Shaping a minibinder against the beta subunit of a C-deglycosylation enzyme

The surface covered by this binder was a patch of strands and adjoining loops on the beta subunit of a C-deglycosylation enzyme from Eubacteriales. The binder, 63 residues long, laid two helices across it.

Target sequence: MDVPFKTIIRKSIGMGQNDPDFDKIADFQGPRTRFNPLILADYGRNIYNRGQRIGYCLDIRICGYRGLPINQIRALTFEVDGVAIPEESLSIWYENRQHPFADVGTDKIEINWFWKYGDYLRIFIEVPGGIEQGIHDVKFGLALRDHYSSTAYCAKPVTIV

Starting binder: GSYEDETAEELKEAITELVAELHDYRQKAAEKGTPPEEIKAVEGEYIREIQELLERLDAVEAA

Predicted starting complex, target first:
């Protein structure tokens, strides 16, 4: 489904289609108001299996002010070079554990699997052949469950090697 | 090879600085209208250096 990136972000953060503040969030590429470039690392890596690229990873940080259980993540949204990344291609790799993002919020993930404040969480994007090495334009949205009410967006170049 | 004892933190800082330099270069080169083949060559040099530092970082973190 070809859905505009602003609509994807609005669904991820719970804002309505006609909310006047949404365009400030969704189109924001500059200063640090509700936009937080530090939630996404500036570089990522292709991941290899038996000498073949099987995908690539991007590293993210919590947008709030403290750590939280992985199960509290409501949404992870990526757009890379103008193309929305399917949710089913995402996996979370953290502290020697890995799960498809679809497992988040289910009983497949222990409630005490805790994302520490300041730690990068590695997001693996499964795609045959990985991605061309170089600079990519990445848009990233993160939404957390009700108790943490933290929502962040960033759009910036990311070098993937 | 290298015999220097670089820490993981030193390597991460070096990688971060190279990436920032690359992104700044790309933005300025685009503003100047630098020929695409020149941009690609400079980007390739940065990518190679970043890969070398990442390999060294992987080795340090595996130890």
């Amino acid at each position: 489904m070809d859905v505009p990136f602003k609509t994807i972000i609005r669904k991820s953060i719970g804002m309505g289609q006609n909310d006047p503040d949404f365009d400030k969030i969704a189109d924001f590429q500059g200063p640090r108001t509700r936009f937080n470039p530090l939630i996404l690392a500036d570089y990522g890596r292709n991941i290899y299996n038996r000498g073949q690229r099987i995908g690539y990873c991007l590293d993210i940080r919590i947008c709030g002010y403290r750590g939280l259980p992985i199960n509290q993540i409501r949404a992870l949204t990526f757009e890379v070079d103008g193309v929305a990344i399917p949710e089913e291609s995402l996996s979370i790799w953290y502290e020697n554990r890995q799960h498809p993002f679809a497992d988040v919020g289910t009983d497949k993930i222990e409630i005490n699997w805790f994302w520490k404040y300041g730690d990068y969480l590695r997001i693996f994007i499964e795609v045959p052949g990985g991605i061309e090495q170089g600079i990519h334009d990445v848009k990233f949205g993160l939404a957390l469950r009700d108790h943490y009410s933290s929502t962040a967006y960033c759009a910036k170049p990311v070098t993937i090697v | 090879g290298s015999y220097e004892d670089e820490t993981a933190e030193e390597l991460k800082e070096a990688i971060t600085e190279l990436v920032a330099e690359l992104h700044d270069y790309r933005q300025k080169a685009a503003e100047k209208g630098t020929p695409p083949e020149e941009i690609k060559a400079v980007e390739g040099e940065y990518i190679r250096e970043i890969q070398e530092l990442l390999e060294r970082l992987d080795a340090v973190e595996a130890a």

All structures and outcomes here came from computer predictions, and none was confirmed by experiment. Each step was compared with the current lead, meaning the best design up to that point. Edited positions always belong to the binder.

The first step was Leu54→Gln, on the second helix, where leucine had rested against the target's Arg45. Predicted binding was improved, and this became the current lead. Glutamine kept that contact and hydrogen-bonded to the target's Tyr43, which binder Ile50 now touched too. Engaging the tyrosine probably accounted for the gain.

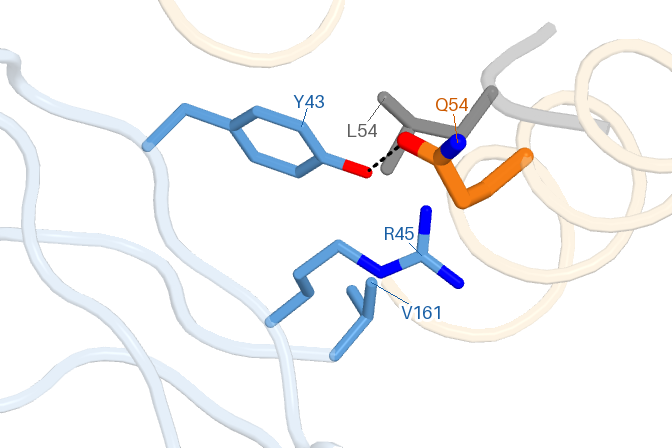
Leu54→Gln beside target Tyr43, Arg45 and Val161, with the old side chain gray, the new one orange and target residues blue. The close-ups each come from a single predicted structure, whose polar contacts are dashed; the description keeps to bonds found in a majority of the models.

Ala20→Ser, Ile47→Val and Gln54→Phe came together. Ala20, on the first helix, had no lasting contact; Ile47, on the second, touched the target's Gly134; and Gln54 met its Tyr43 and Arg45. Predicted affinity rose, and all three edits were carried forward. Ser20 stayed clear, Val47 lay against target Gln133, and Phe54 spanned target Tyr43, Arg45 and Val161. Binder Glu43 also gained a hydrogen bond to the backbone of target Ile135. An aromatic ring plausibly suited its neighbours, but no single edit could be credited.

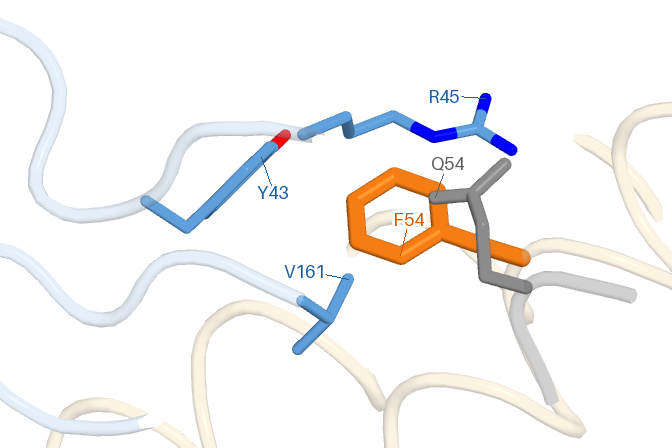
Gln54→Phe with target Tyr43, Arg45 and Val161.

Leu22→His changed a first-helix residue that sat against the target's Ile135 and Thr159. The modelled interaction got much weaker. Histidine still touched Ile135 and hydrogen-bonded to Thr159, but binder Arg26 lost a salt bridge to target Asp137, and binder Val19 lost contacts. A polar ring was probably a poor substitute in this largely nonpolar spot.

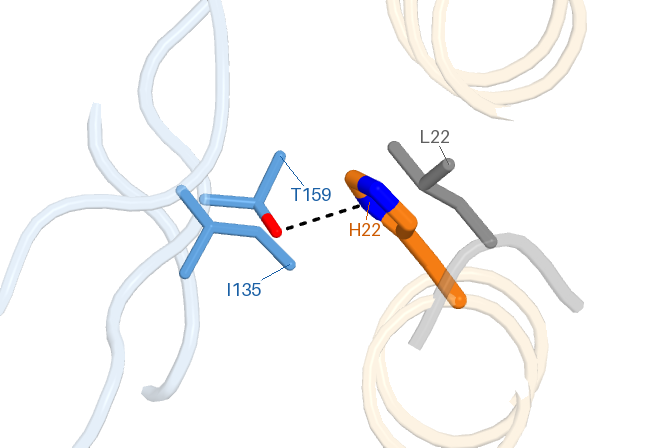
Leu22→His with target Ile135 and Thr159.

Leu22→Lys replaced the same leucine, again beside target Ile135 and Thr159. Predicted affinity fell sharply. The binder could not be placed reliably, leaving no contacts to interpret, though burying a charge there would likely be costly.

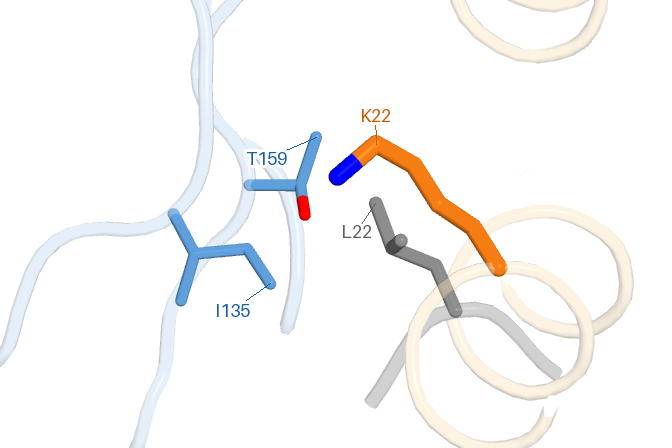
Leu22→Lys with target Ile135 and Thr159.

Next came His23→Ile. This first-helix histidine touched the target's Asp42, Ile135, Pro157 and Val158 and hydrogen-bonded to its Thr159. The variant was expected to be a weaker binder. Isoleucine retained only Ile135 and Pro157, and binder Arg26 lost its salt bridge. The site seemed to need histidine's combination of a flat ring and hydrogen-bonding nitrogens.

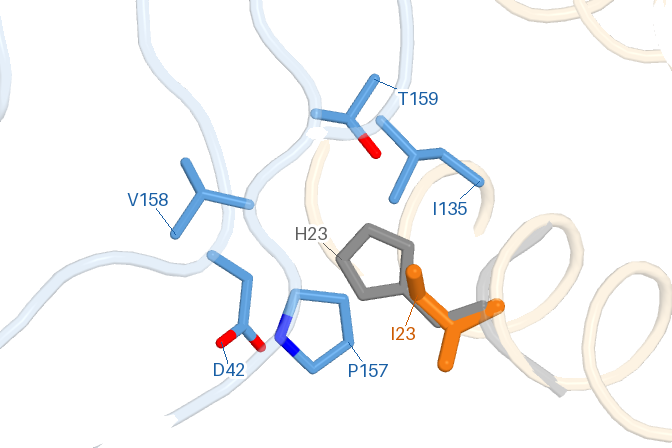
His23→Ile with target Asp42, Ile135, Pro157, Val158 and Thr159.

Ile50→Asn altered a second-helix residue resting on the target's Val161. Predicted binding was greatly reduced, and no dependable arrangement of the complex emerged. Presumably a polar amide was ill suited to covering the valine.

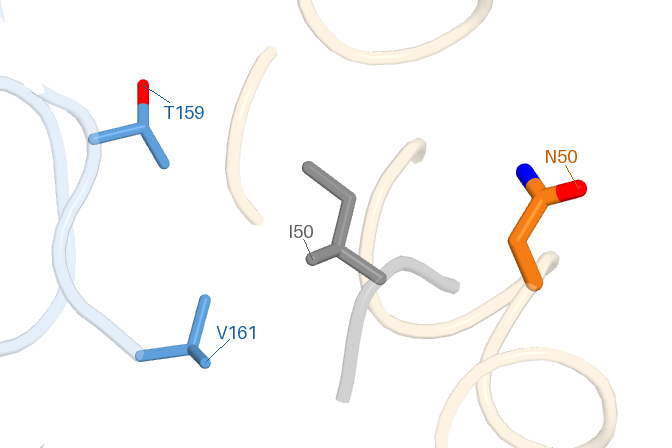
Ile50→Asn, laid onto the earlier design's pose, with target Thr159 and Val161.

Val19→Ala was made where the first helix met the target's Asp42, Tyr43 and Thr159. The modelled interaction got stronger, making this the current lead. Alanine touched only Asp42, but binder His23 gained a hydrogen bond to the backbone of Thr159. The smaller side chain may have let the helix settle into a better position.

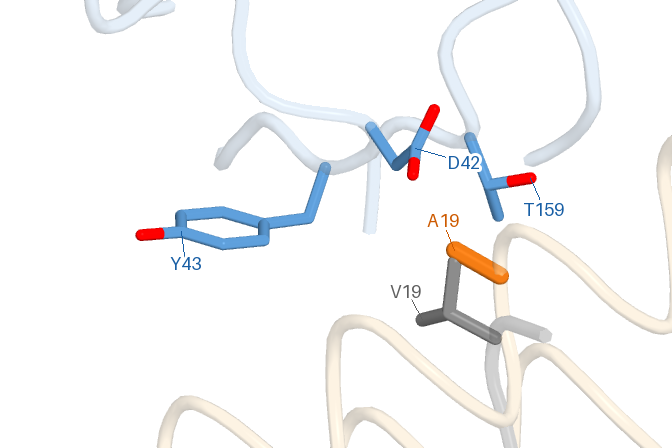
Val19→Ala with target Asp42, Tyr43 and Thr159.

Ile15→His, Gln51→Tyr and Asp58→Trp were tried as a group. Ile15, on the first helix, touched the target's Tyr43; on the second, Gln51 touched its Val161 and Asp58 formed a salt bridge with its Arg45. The result was far inferior by the score, with no trustworthy placement of the binder. Lost nonpolar contact, added bulk or the missing charge could each have contributed.

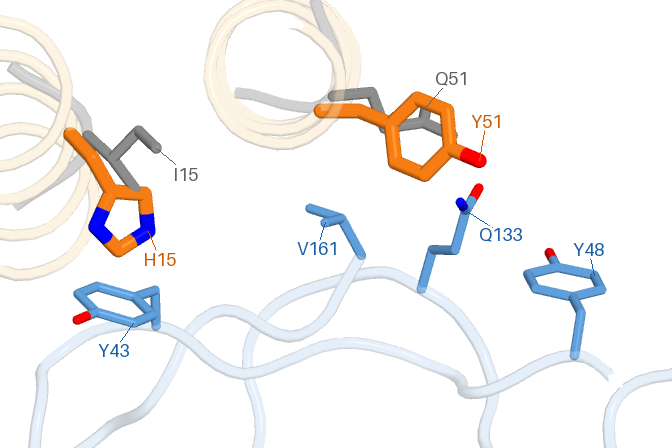
Gln51→Tyr and Ile15→His, laid onto the earlier design's pose, with target Tyr43, Tyr48, Gln133 and Val161.

Ala19→Asn replaced the methyl group lying against target Asp42. Predicted affinity dropped steeply. Asparagine hydrogen-bonded to the target's Asp42 backbone and Thr159 and touched its Tyr43, but binder His23 lost both its Asp42 contact and its bond to the Thr159 backbone. The new bonds apparently did not repay the disturbance to the histidine.

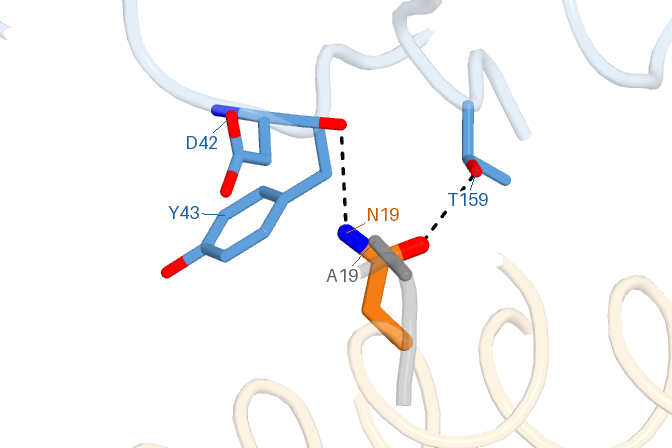
Ala19→Asn with target Asp42, Tyr43 and Thr159.

Ile50→Val shortened a side chain that by then touched target Thr159 as well as Val161. Predicted binding was essentially unchanged, so the current lead stood. Valine kept only the Val161 contact. Set beside the asparagine result, this suggested that nonpolar character mattered more than reach.

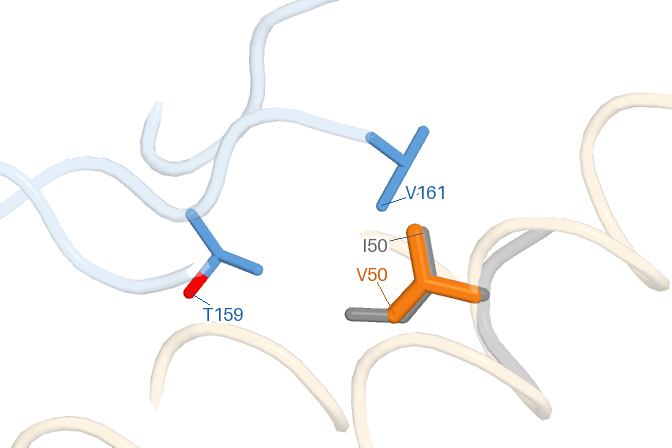
Ile50→Val with target Thr159 and Val161.

Glu43→Val changed a second-helix residue that lay on the target's Gly134 and Ile135 and bonded to the latter's backbone. The modelled interaction stayed about as strong, and the edit was not kept. Valine touched only Ile135, and a salt bridge from binder Lys40 to target Glu132 disappeared. Either those polar links contributed little, or nonpolar contact made up for them.

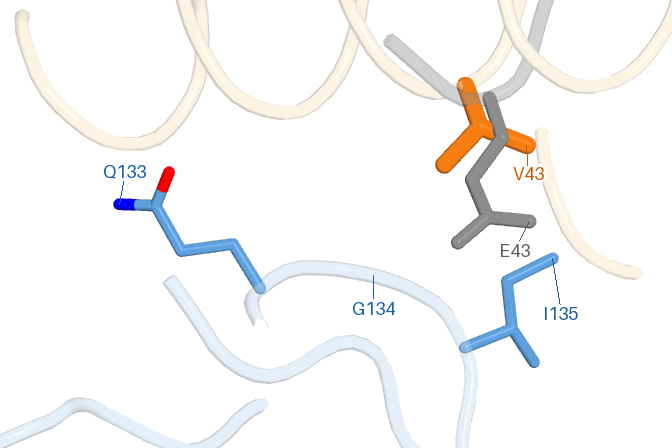
Glu43→Val with target Gln133, Gly134 and Ile135.

Leu22→Phe returned to the leucine against target Ile135 and Thr159. Predicted binding was reduced. Phenylalanine touched Ile135 alone, and binder Glu43 no longer rested on that residue. The loss was milder than with histidine or lysine, suggesting that the site wanted a nonpolar group but fitted leucine's shape better.

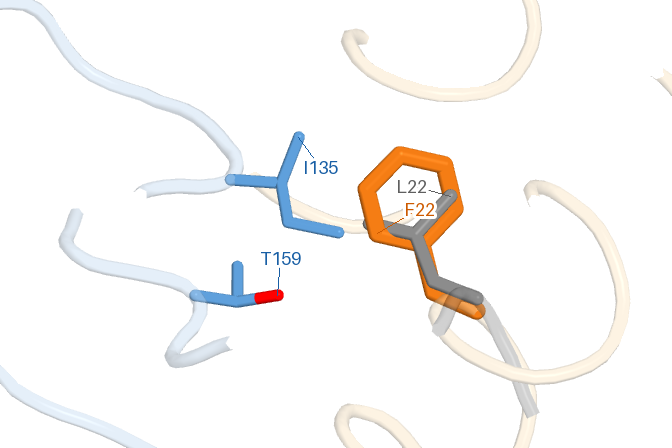
Leu22→Phe with target Ile135 and Thr159.

Arg26→Phe replaced the first-helix arginine that lay along the target's Ile135 and paired with its Asp137. This design was expected to be a much weaker binder. The ring still touched Ile135 but could form no salt bridge, and binder Glu43 stopped resting on Ile135. Arginine probably served twice, through its hydrocarbon stem and its charged tip.

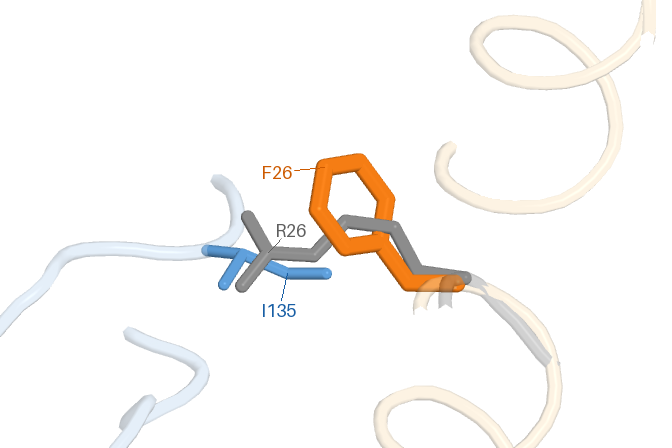
Arg26→Phe, with the old binder laid onto the new pose, beside target Ile135.

Ser20→Val involved a residue that only grazed the target's Asp42. Predicted affinity held about level, and serine stayed. Valine made steadier contact with Asp42, but a nonpolar group probably had little to gain against a carboxylate at the edge of the interface.

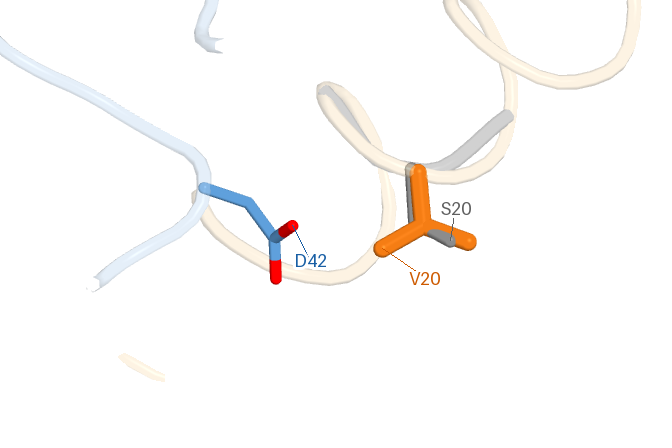
Ser20→Val with target Asp42.

Ala19→Leu again changed the alanine beside target Asp42. The modelled interaction got weaker. Leucine reached the target's Tyr43 and Thr159 too, but the binder shifted, its Ile15 left Tyr43, and its His23 lost the bond to the Thr159 backbone. Valine, asparagine and leucine all lacked that bond, pointing to a shortage of room at position 19.

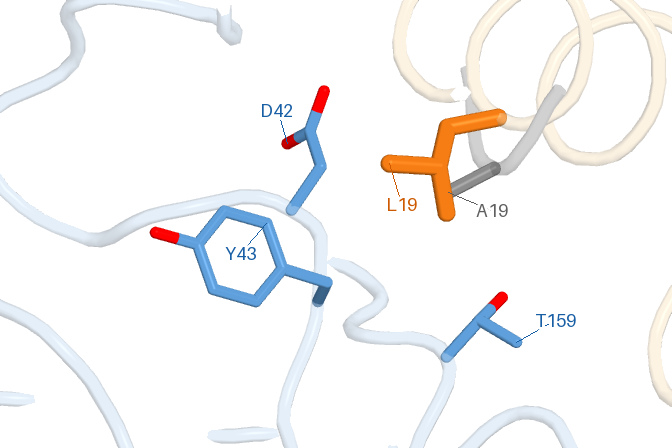
Ala19→Leu with target Asp42, Tyr43 and Thr159.

Val47→Asn was made where the second helix now touched the target's Gln133 and Val161. Predicted affinity fell a long way. Asparagine kept only Val161, and binder Glu43 lost its hold on target Gly134 and Ile135. Since removing that glutamate had cost little, the likelier cause was a polar group unsettling this stretch of the interface.

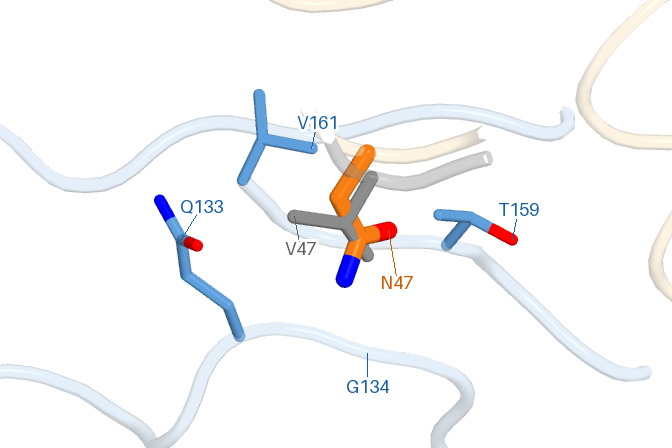
Val47→Asn with target Gln133, Gly134, Thr159 and Val161.

Lys12→Ala trimmed a first-helix residue that merely brushed the target's Tyr43. Predicted binding showed no real change, and the current lead stood. Alanine made no lasting contact, consistent with a position outside the working interface.

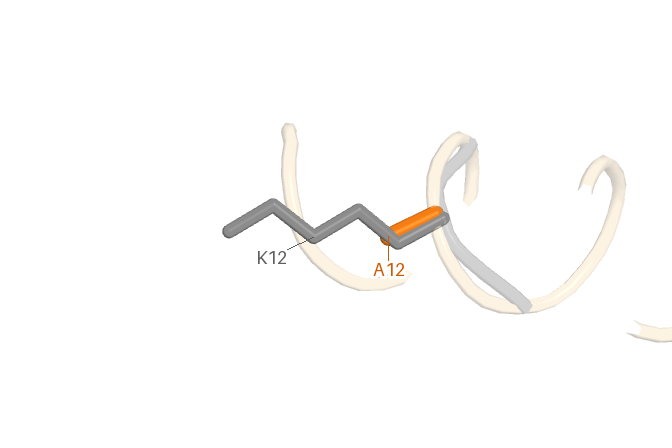
Lys12→Ala, with no target residue close enough to be drawn.

Phe54→Tyr added a hydroxyl to the ring that spanned target Tyr43, Arg45 and Val161. The variant was inferior by the score. Tyrosine kept Arg45 and Val161 but lost Tyr43. The original leucine had also missed Tyr43, whereas glutamine and phenylalanine reached it, so that contact plausibly mattered.

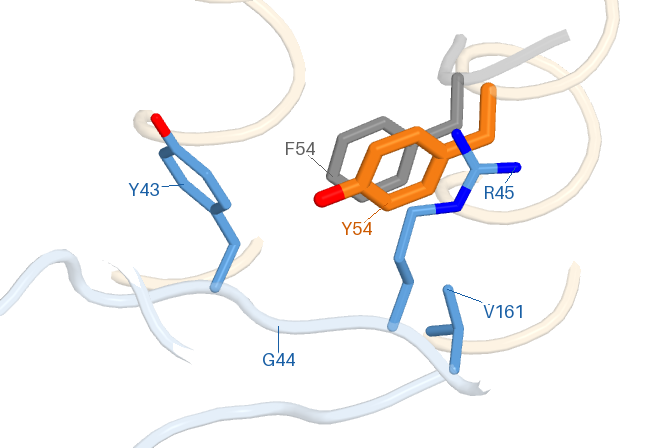
Phe54→Tyr with target Tyr43, Gly44, Arg45 and Val161.

The best design overall was the one produced by Val19→Ala, carrying Ala19, Ser20, Val47 and Phe54. Its interface was modelled with confidence, and its predicted binding was far stronger than that of the start.

Final binder: GSYEDETAEELKEAITELASELHDYRQKAAEKGTPPEEIKAVEGEYVREIQELFERLDAVEAA

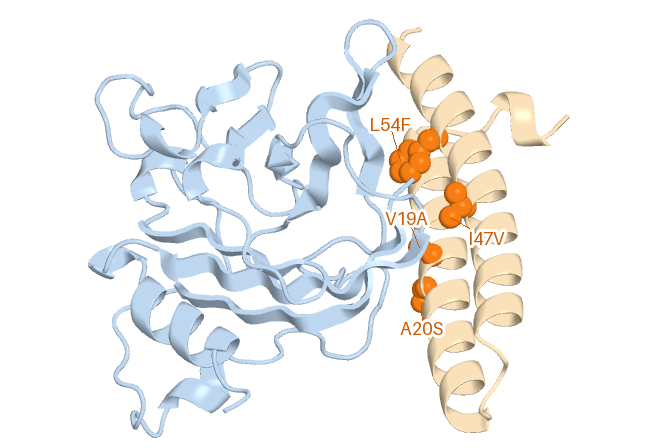
The whole final complex, with the target pale blue, the binder pale orange and the side chains that differ from the start as orange spheres.

For this target, the predictions favored nonpolar cover over the strands, supported by a few well-placed polar groups. On the binder's first helix, that meant leucine at 22 against target Ile135 and Thr159, histidine at 23 bonding to Thr159, arginine at 26 pairing with Asp137, and a side chain as small as alanine at 19. On the second, it meant branched nonpolar residues at 47 and 50 over target Val161, and phenylalanine at 54 reaching Tyr43 and Arg45. Binder Ile15, Gln51 and Asp58 also made contact but were never tested singly, while positions 12, 20 and 43 tolerated the substitutions tried. The predictions argued against polar side chains at 22, 47 and 50, extra bulk at 19 and 22, a ring hydroxyl at 54, and giving up the polar groups at 23 and 26.